The target is Carrier domain-containing protein: MTEAEVDERIRALIEPFNKKGVTITNDTTFANDLEFDSLTVMDFVAEIEDEFDIIISMNQQAEIETYGQLVTAVHKLQGS

The starting antibody Fv, with heavy (HC) and light (LC) chains each numbered sequentially: VH: QVQLQESGPGLVKPSQTLSLTCSFSGFSLTTPALGVGWIRQPSGKGLEWLAYISYKDKKRYNPSLKSRLTISKDTSKNQVSLKITSVTAADTAVYFCARLRHHAFDYWGQGTLVTVSS VL: DIQMTQSTSSLSASVGDRVTITCRASQRIDDEVAWYQQKPGKAVKLLIYYIILLQSGVPSRFSGSGSGTDYTLTISSLQQEDFATYFCQQFYSIALTFGQGTKLEIK

Structure prediction before any mutation:
Amino acid sequence: MTEAEVDERIRALIEPFNKKGVTITNDTTFANDLEFDSLTVMDFVAEIEDEFDIIISMNQQAEIETYGQLVTAVHKLQGS
Amino acid sequence: QVQLQESGPGLVKPSQTLSLTCSFSGFSLTTPALGVGWIRQPSGKGLEWLAYISYKDKKRYNPSLKSRLTISKDTSKNQVSLKITSVTAADTAVYFCARLRHHAFDYWGQGTLVTVSS
Amino acid sequence: DIQMTQSTSSLSASVGDRVTITCRASQRIDDEVAWYQQKPGKAVKLLIYYIILLQSGVPSRFSGSGSGTDYTLTISSLQQEDFATYFCQQFYSIALTFGQGTKLEIK
Repeated sequence: MTEAEVDERIRALIEPFNKKGVTITNDTTFANDLEFDSLTVMDFVAEIEDEFDIIISMNQQAEIETYGQLVTAVHKLQGS
Repeated sequence: QVQLQESGPGLVKPSQTLSLTCSFSGFSLTTPALGVGWIRQPSGKGLEWLAYISYKDKKRYNPSLKSRLTISKDTSKNQVSLKITSVTAADTAVYFCARLRHHAFDYWGQGTLVTVSS
Repeated sequence: DIQMTQSTSSLSASVGDRVTITCRASQRIDDEVAWYQQKPGKAVKLLIYYIILLQSGVPSRFSGSGSGTDYTLTISSLQQEDFATYFCQQFYSIALTFGQGTKLEIK
């Protein structure tokens, strides 16, 4: 799966969580721009893991602050 | 407050199809990141996961039982159903439904006993 | 599939004791371990998810720990209501498996 295909799928998955209707770019932050709290982040990460059949460890989650970082991380974990 | 309730036939004859219904309240499968799953427990034994279904209608089945299982939902009725085909005595158990969130079952029903006997 | 093994099926303890219950995975797992309490006549209760996170409404005397293949549930000061059977559960890839359970009995 290409990074562009990963991006397309994640954009569909994040839509129900994007309650403020923020325009999402690679620099969009989950905490500040999307205003996700800890539980929302955990819900969303669980959706990503289920969609792509991957595991994103707590250490890896801590390193992901922006939408673009998430897309890159998911693409990389799929190829492993 | 989140509540789940199982209903089932109580007694099923071998080779028949077991049908179970989970009715729930306090949440909806229109809410992102939620799902409902089924777990069973034979008398004096541990827990065995059977299947779950997500709010997006994504379905997952225990690989050892997959060919016999069908999970479905009726979101408007807040119900999730499980069918198990070709039952044997090995399917005698208490059957639970539970809400799935964060890959764990955070709320469970009380369970319903199903006995497979002639 | 990953197997979760609770090698101790029954454990005796007294009120006030510190109790640990262990669970071993057949291979390394990342972060996706939960612990449940089961009592006769009551609904099964989630205690801990993601190894260490306490479910809402669960007393703070319950805690989880572990990494790799070895995971523990700890009750820091056992109460009368804590006598029950405890199960671990893992979620890895798309499958869930439970440990066999550990029954905690009054001594």

All structures and binding outcomes here are predictions, with no experimental measurements behind them.

Q: True or false: changing LC Ile94 to Asn would cost the binder some binding.

A: False; predicted binding is retained. In CDR-L3, Ile94 only grazes target Asp53, whereas Asn hydrogen-bonds to it. Contacts elsewhere are both gained and lost, and the starting design remains the running best.

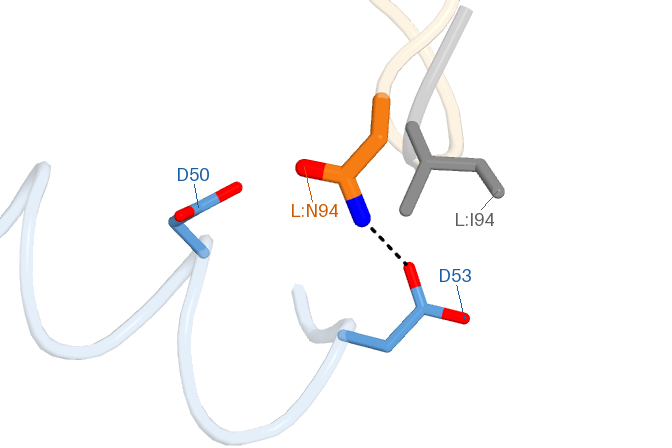
LC Ile94 to Asn near target Asp50 and Asp53, with the old side chain gray, the new orange and target residues blue. Each close-up shows one of several predicted models, with close polar atoms joined by dashes; some don't hold up in repeat predictions, and the text doesn't count them.

Q: Would HC Ala33 to Asp with HC Arg101 to Pro be considered affinity-maturing?

A: No, predicted affinity erodes sharply. Ala33 in CDR-H1 rests against target Asp43, with which Arg101 in CDR-H3 forms a salt bridge. The mutant cannot be placed reliably. Charge repulsion, a lost bridge or a proline-distorted loop could each contribute.

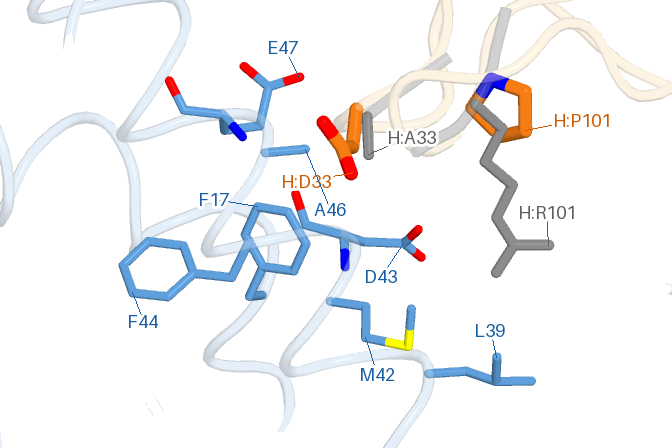
HC Ala33 to Asp and Arg101 to Pro, overlaid on the earlier pose near target Phe17, Met42, Asp43 and Glu47.

Q: Compared with the running best, does HC Arg60 to Gln improve binding?

A: No, modelled binding declines. Arg60 in CDR-H2 forms salt bridges with target Asp50 and Asp53 and hydrogen-bonds to the Asp50 backbone. Its charge may matter in this design, but the mutant's pose is too uncertain to say.

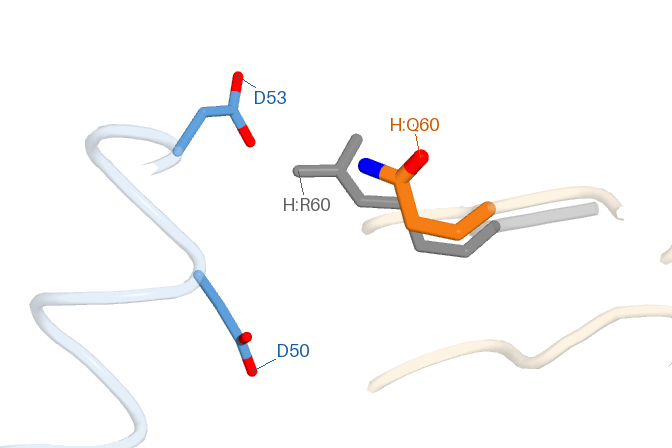
HC Arg60 to Gln beside target Asp50 and Asp53.

Q: Rank LC Tyr92 to Gly against the running best: which binds more strongly?

A: Neither; they are predicted to be equivalent. The CDR-L3 tyrosine lies against target Ile55, while glycine makes no lasting contact, so this packing seems dispensable here.

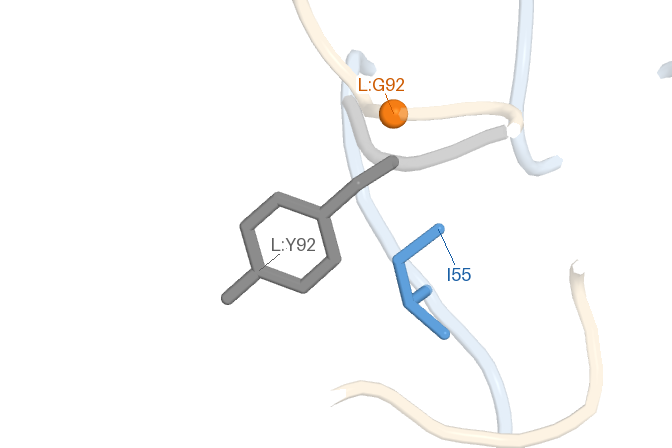
LC Tyr92 to Gly beside target Ile55.

Q: Following LC Glu32 to Arg, how does binding compare with the running best?

A: It is predicted to be far better. Glu32 in CDR-L1 holds a negative charge close to target Glu49. Arginine instead forms a salt bridge there, packs against target Ile55 and hydrogen-bonds to the Ile56 backbone. Turning repulsion into attraction probably explains much of the gain. This mutant becomes the running best.

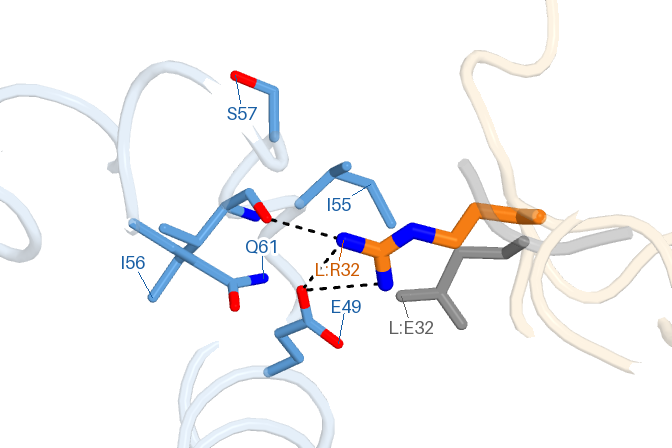
LC Glu32 to Arg among target Glu49, Ile55 and Ile56.

Q: True or false: HC Lys56 to Arg would weaken binding.

A: False; computed binding improves. Lys56 in CDR-H2 touches target Leu13 and pairs with Glu51. Arginine keeps both contacts and adds salt bridges to target Glu47 and Asp50, plausibly because its broad guanidinium group can engage several carboxylates at once. The change is carried forward.

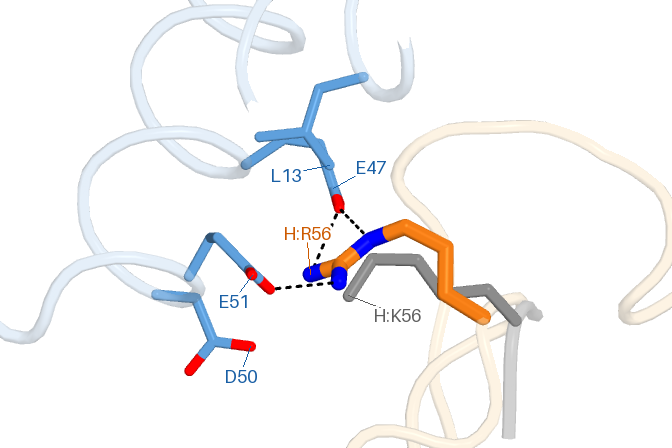
HC Lys56 to Arg among target Leu13, Glu47, Asp50 and Glu51.

Q: Would HC His102 to Arg with LC Ile94 to Arg mature affinity?

A: Yes, predicted affinity rises. His102 in CDR-H3 packs against target Leu39, Met42 and Asp43 and hydrogen-bonds to Asp43. Arginine preserves the packing, forms a salt bridge with Asp43 and bonds to the Leu39 backbone. LC Arg94 trades packing on target Asp53 for glancing contacts. The contacts suggest a larger role for the HC change, but neither is tested alone. Both enter the running best.

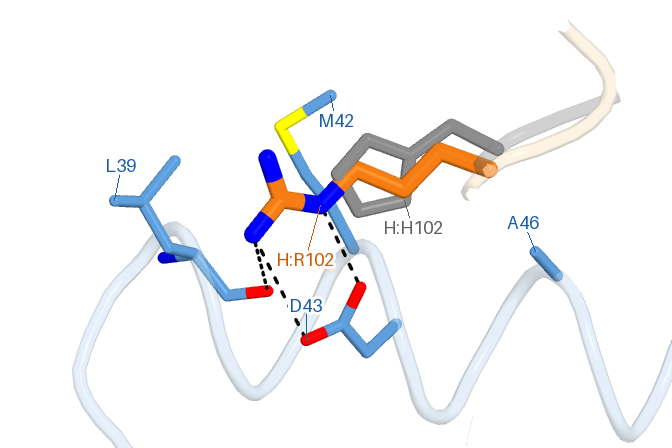
HC His102 to Arg against target Leu39, Met42, Asp43 and Ala46.

Q: Does HC His103 to Lys with LC Arg32 to Ala improve on the running best?

A: No, predicted binding declines. In CDR-H3, lysine replaces histidine's packing on target Ala46 and hydrogen bond to Glu49 with a Glu49 salt bridge. LC Ala32 loses arginine's hold on target Glu49, Ile55 and Ile56. The new bridge apparently cannot cover the combined losses.

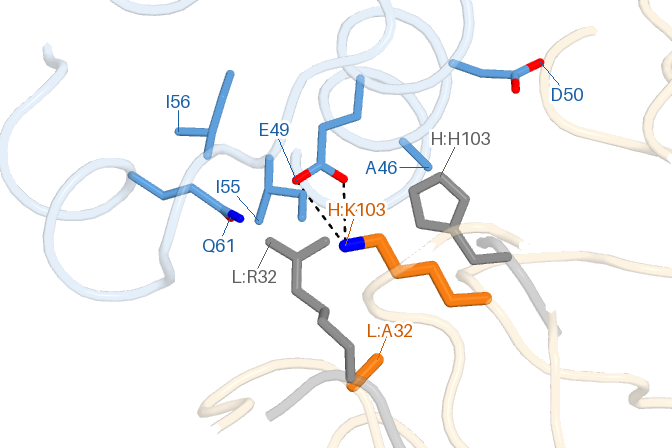
HC His103 to Lys and LC Arg32 to Ala near target Ala46, Glu49, Ile55 and Ile56.

Q: Which binds more strongly, the LC Val33 to Leu mutant or the running best?

A: Neither; they look equivalent in the prediction. At this CDR-L1 position neither side chain steadily touches the target, which probably explains the indifference.

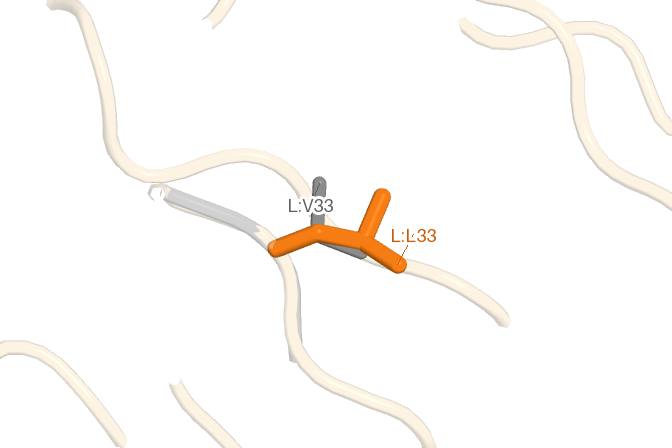
LC Val33 to Leu, with no target residue close enough to draw.

Q: After HC Arg60 to Asn, how does the binder compare with the running best?

A: It is expected to bind comparably. Arginine's salt bridge and backbone bond to target Asp50 give way to a hydrogen bond from asparagine. HC Lys58 picks up the backbone bond, perhaps compensating. The running best keeps Arg60.

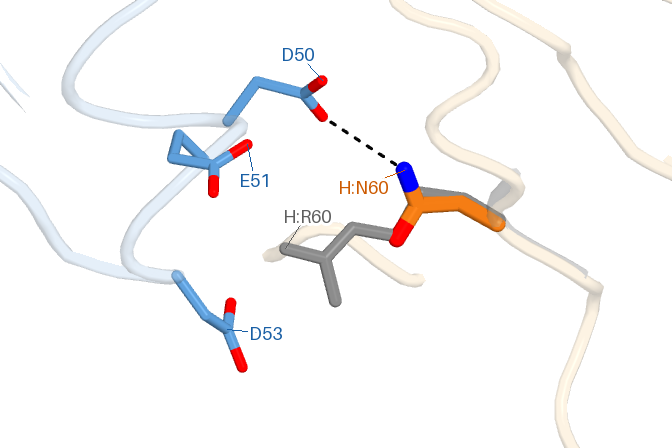
HC Arg60 to Asn near target Asp50, Glu51 and Asp53.

Q: True or false: HC Ala33 to Arg would cost some binding.

A: True, predicted binding falls. Arginine retains alanine's packing on target Phe17 and Asp43 and adds an Asp43 salt bridge. Despite some gains elsewhere, HC Pro32 loses target Phe17, HC Arg102 its bond to target Leu39, and LC Arg32 its packing on target Ile55. The extra bulk may unsettle the fit.

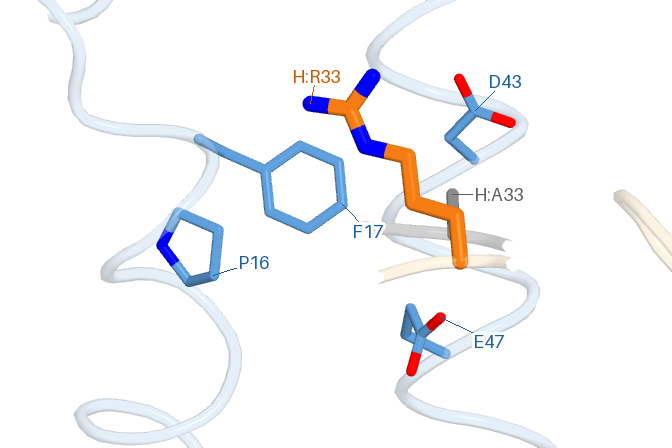
HC Ala33 to Arg among target Pro16, Phe17, Asp43 and Glu47.

Q: Would LC Arg32 to Asn count as an affinity-maturing change?

A: No, it erodes computed affinity. The shorter, neutral asparagine gives up the contacts with target Glu49, Ile55 and Ile56. LC Asp31 also ends up near Glu49, probably adding repulsion.

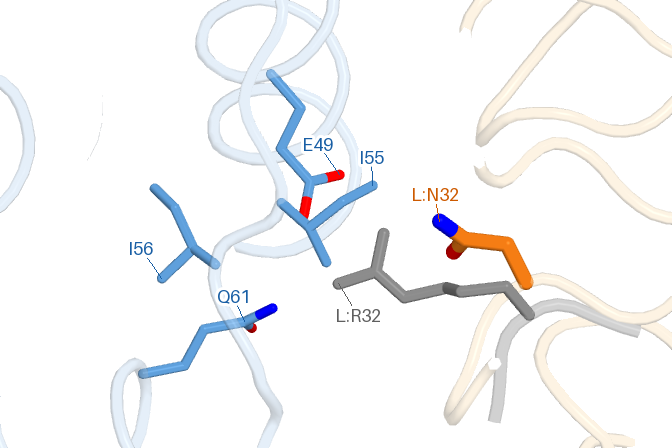
LC Arg32 to Asn near target Glu49, Ile55 and Ile56.

Q: Relative to the running best, does HC Arg56 to Tyr with HC Arg60 to Gly improve binding?

A: No, modelled binding declines. Tyrosine packs against target Leu13 and Glu47 and hydrogen-bonds to Glu51, but the salt bridges to Glu47, Asp50 and Glu51 vanish. Gly60 lets go of target Asp50. Lost positive charge is a likely cause, though the two changes cannot be separated.

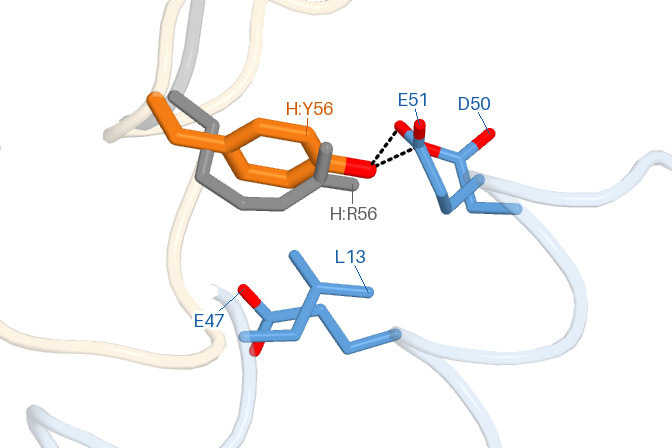
HC Arg56 to Tyr among target Leu13, Glu47, Asp50 and Glu51.

Q: Rank LC Arg32 to Phe against the running best: which binds more strongly?

A: The running best, by a wide predicted margin. Phenylalanine lies against target Glu49 and Ile55 but supplies neither the Glu49 salt bridge nor the Ile56 backbone bond. Covering a carboxylate with a nonpolar ring may be costlier than leaving it untouched, as asparagine does.

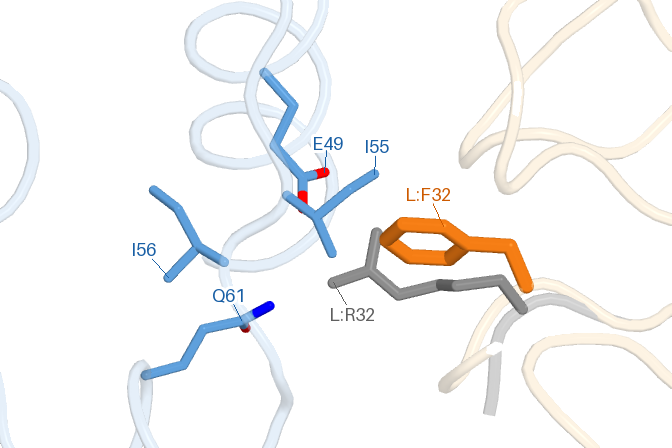
LC Arg32 to Phe near target Glu49, Ile55 and Ile56.

Q: Following HC Arg60 to Thr, how does binding compare with the running best?

A: It is predicted to be comparable. Threonine only brushes target Asp50, losing arginine's bonds, while HC Lys58 again takes up the backbone bond. Glutamine's earlier cost came without HC Arg56, so that arginine's bridge to Asp50 may be what makes position 60 tolerant.

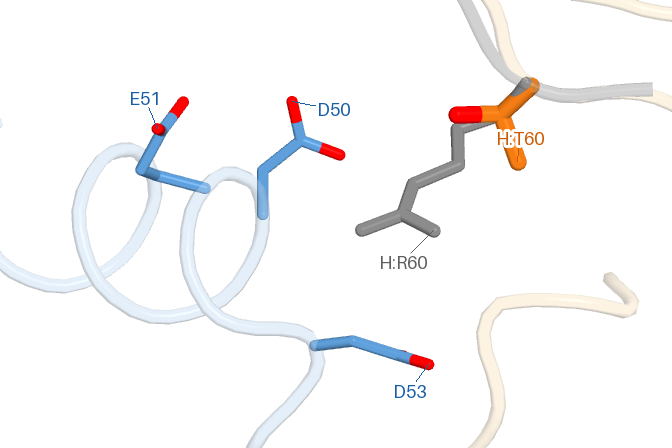
HC Arg60 to Thr near target Asp50, Glu51 and Asp53.

Q: True or false: LC Asp31 to Ala would sacrifice some binding.

A: False; modelled binding holds. This CDR-L1 aspartate scarcely reaches target Met58, so there seems little to lose. Alanine makes no stable contact, and LC Asp30 settles against target Ser57. The running best is unchanged.

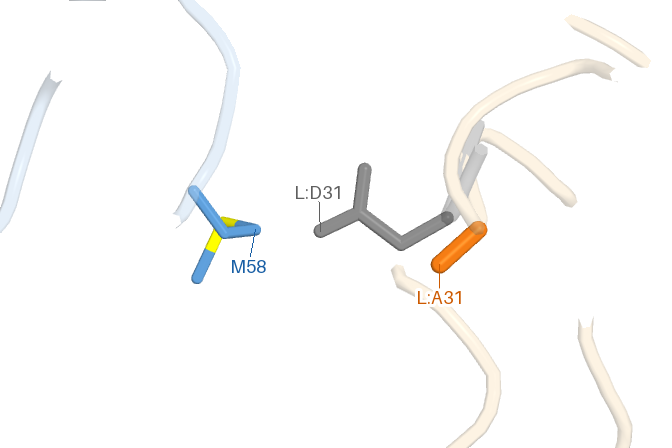
LC Asp31 to Ala beside target Met58.

The overall best carries LC Glu32 to Arg, LC Ile94 to Arg, HC Lys56 to Arg and HC His102 to Arg. It has a confidently modelled interface and is predicted to bind far better than the start.

Its sequence is: VH: QVQLQESGPGLVKPSQTLSLTCSFSGFSLTTPALGVGWIRQPSGKGLEWLAYISYRDKKRYNPSLKSRLTISKDTSKNQVSLKITSVTAADTAVYFCARLRRHAFDYWGQGTLVTVSS VL: DIQMTQSTSSLSASVGDRVTITCRASQRIDDRVAWYQQKPGKAVKLLIYYIILLQSGVPSRFSGSGSGTDYTLTISSLQQEDFATYFCQQFYSRALTFGQGTKLEIK

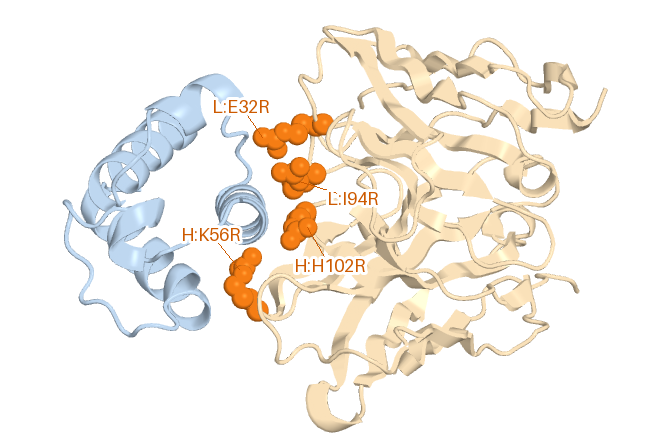
The whole final complex, target pale blue and binder pale orange, with side chains that differ from the start as orange spheres.

The predictions favor long, positive side chains facing this target's acidic helix. The clearest cases are arginine at LC 32, reaching target Glu49 and the Ile56 backbone, and at HC 56, spanning target Glu47, Asp50 and Glu51. HC Arg101 and Arg102 pair with target Asp43, and HC His103 bonds to target Glu49, though these positions are tested only in combined changes. Around them, HC Pro32 packs against target Pro16 and Phe17, and LC Tyr50 and Leu53 against target Met42.

LC 31, 33, 92 and 94 appear tolerant of the changes tried, as does HC 60 when HC Arg56 is present. The predictions disfavor acidic or neutral residues at LC 32, especially glutamate and phenylalanine, and HC Asp33 combined with Pro101. They also prefer small alanine to arginine at HC 33: even on an acidic surface, added positive charge seems to help only where it fits.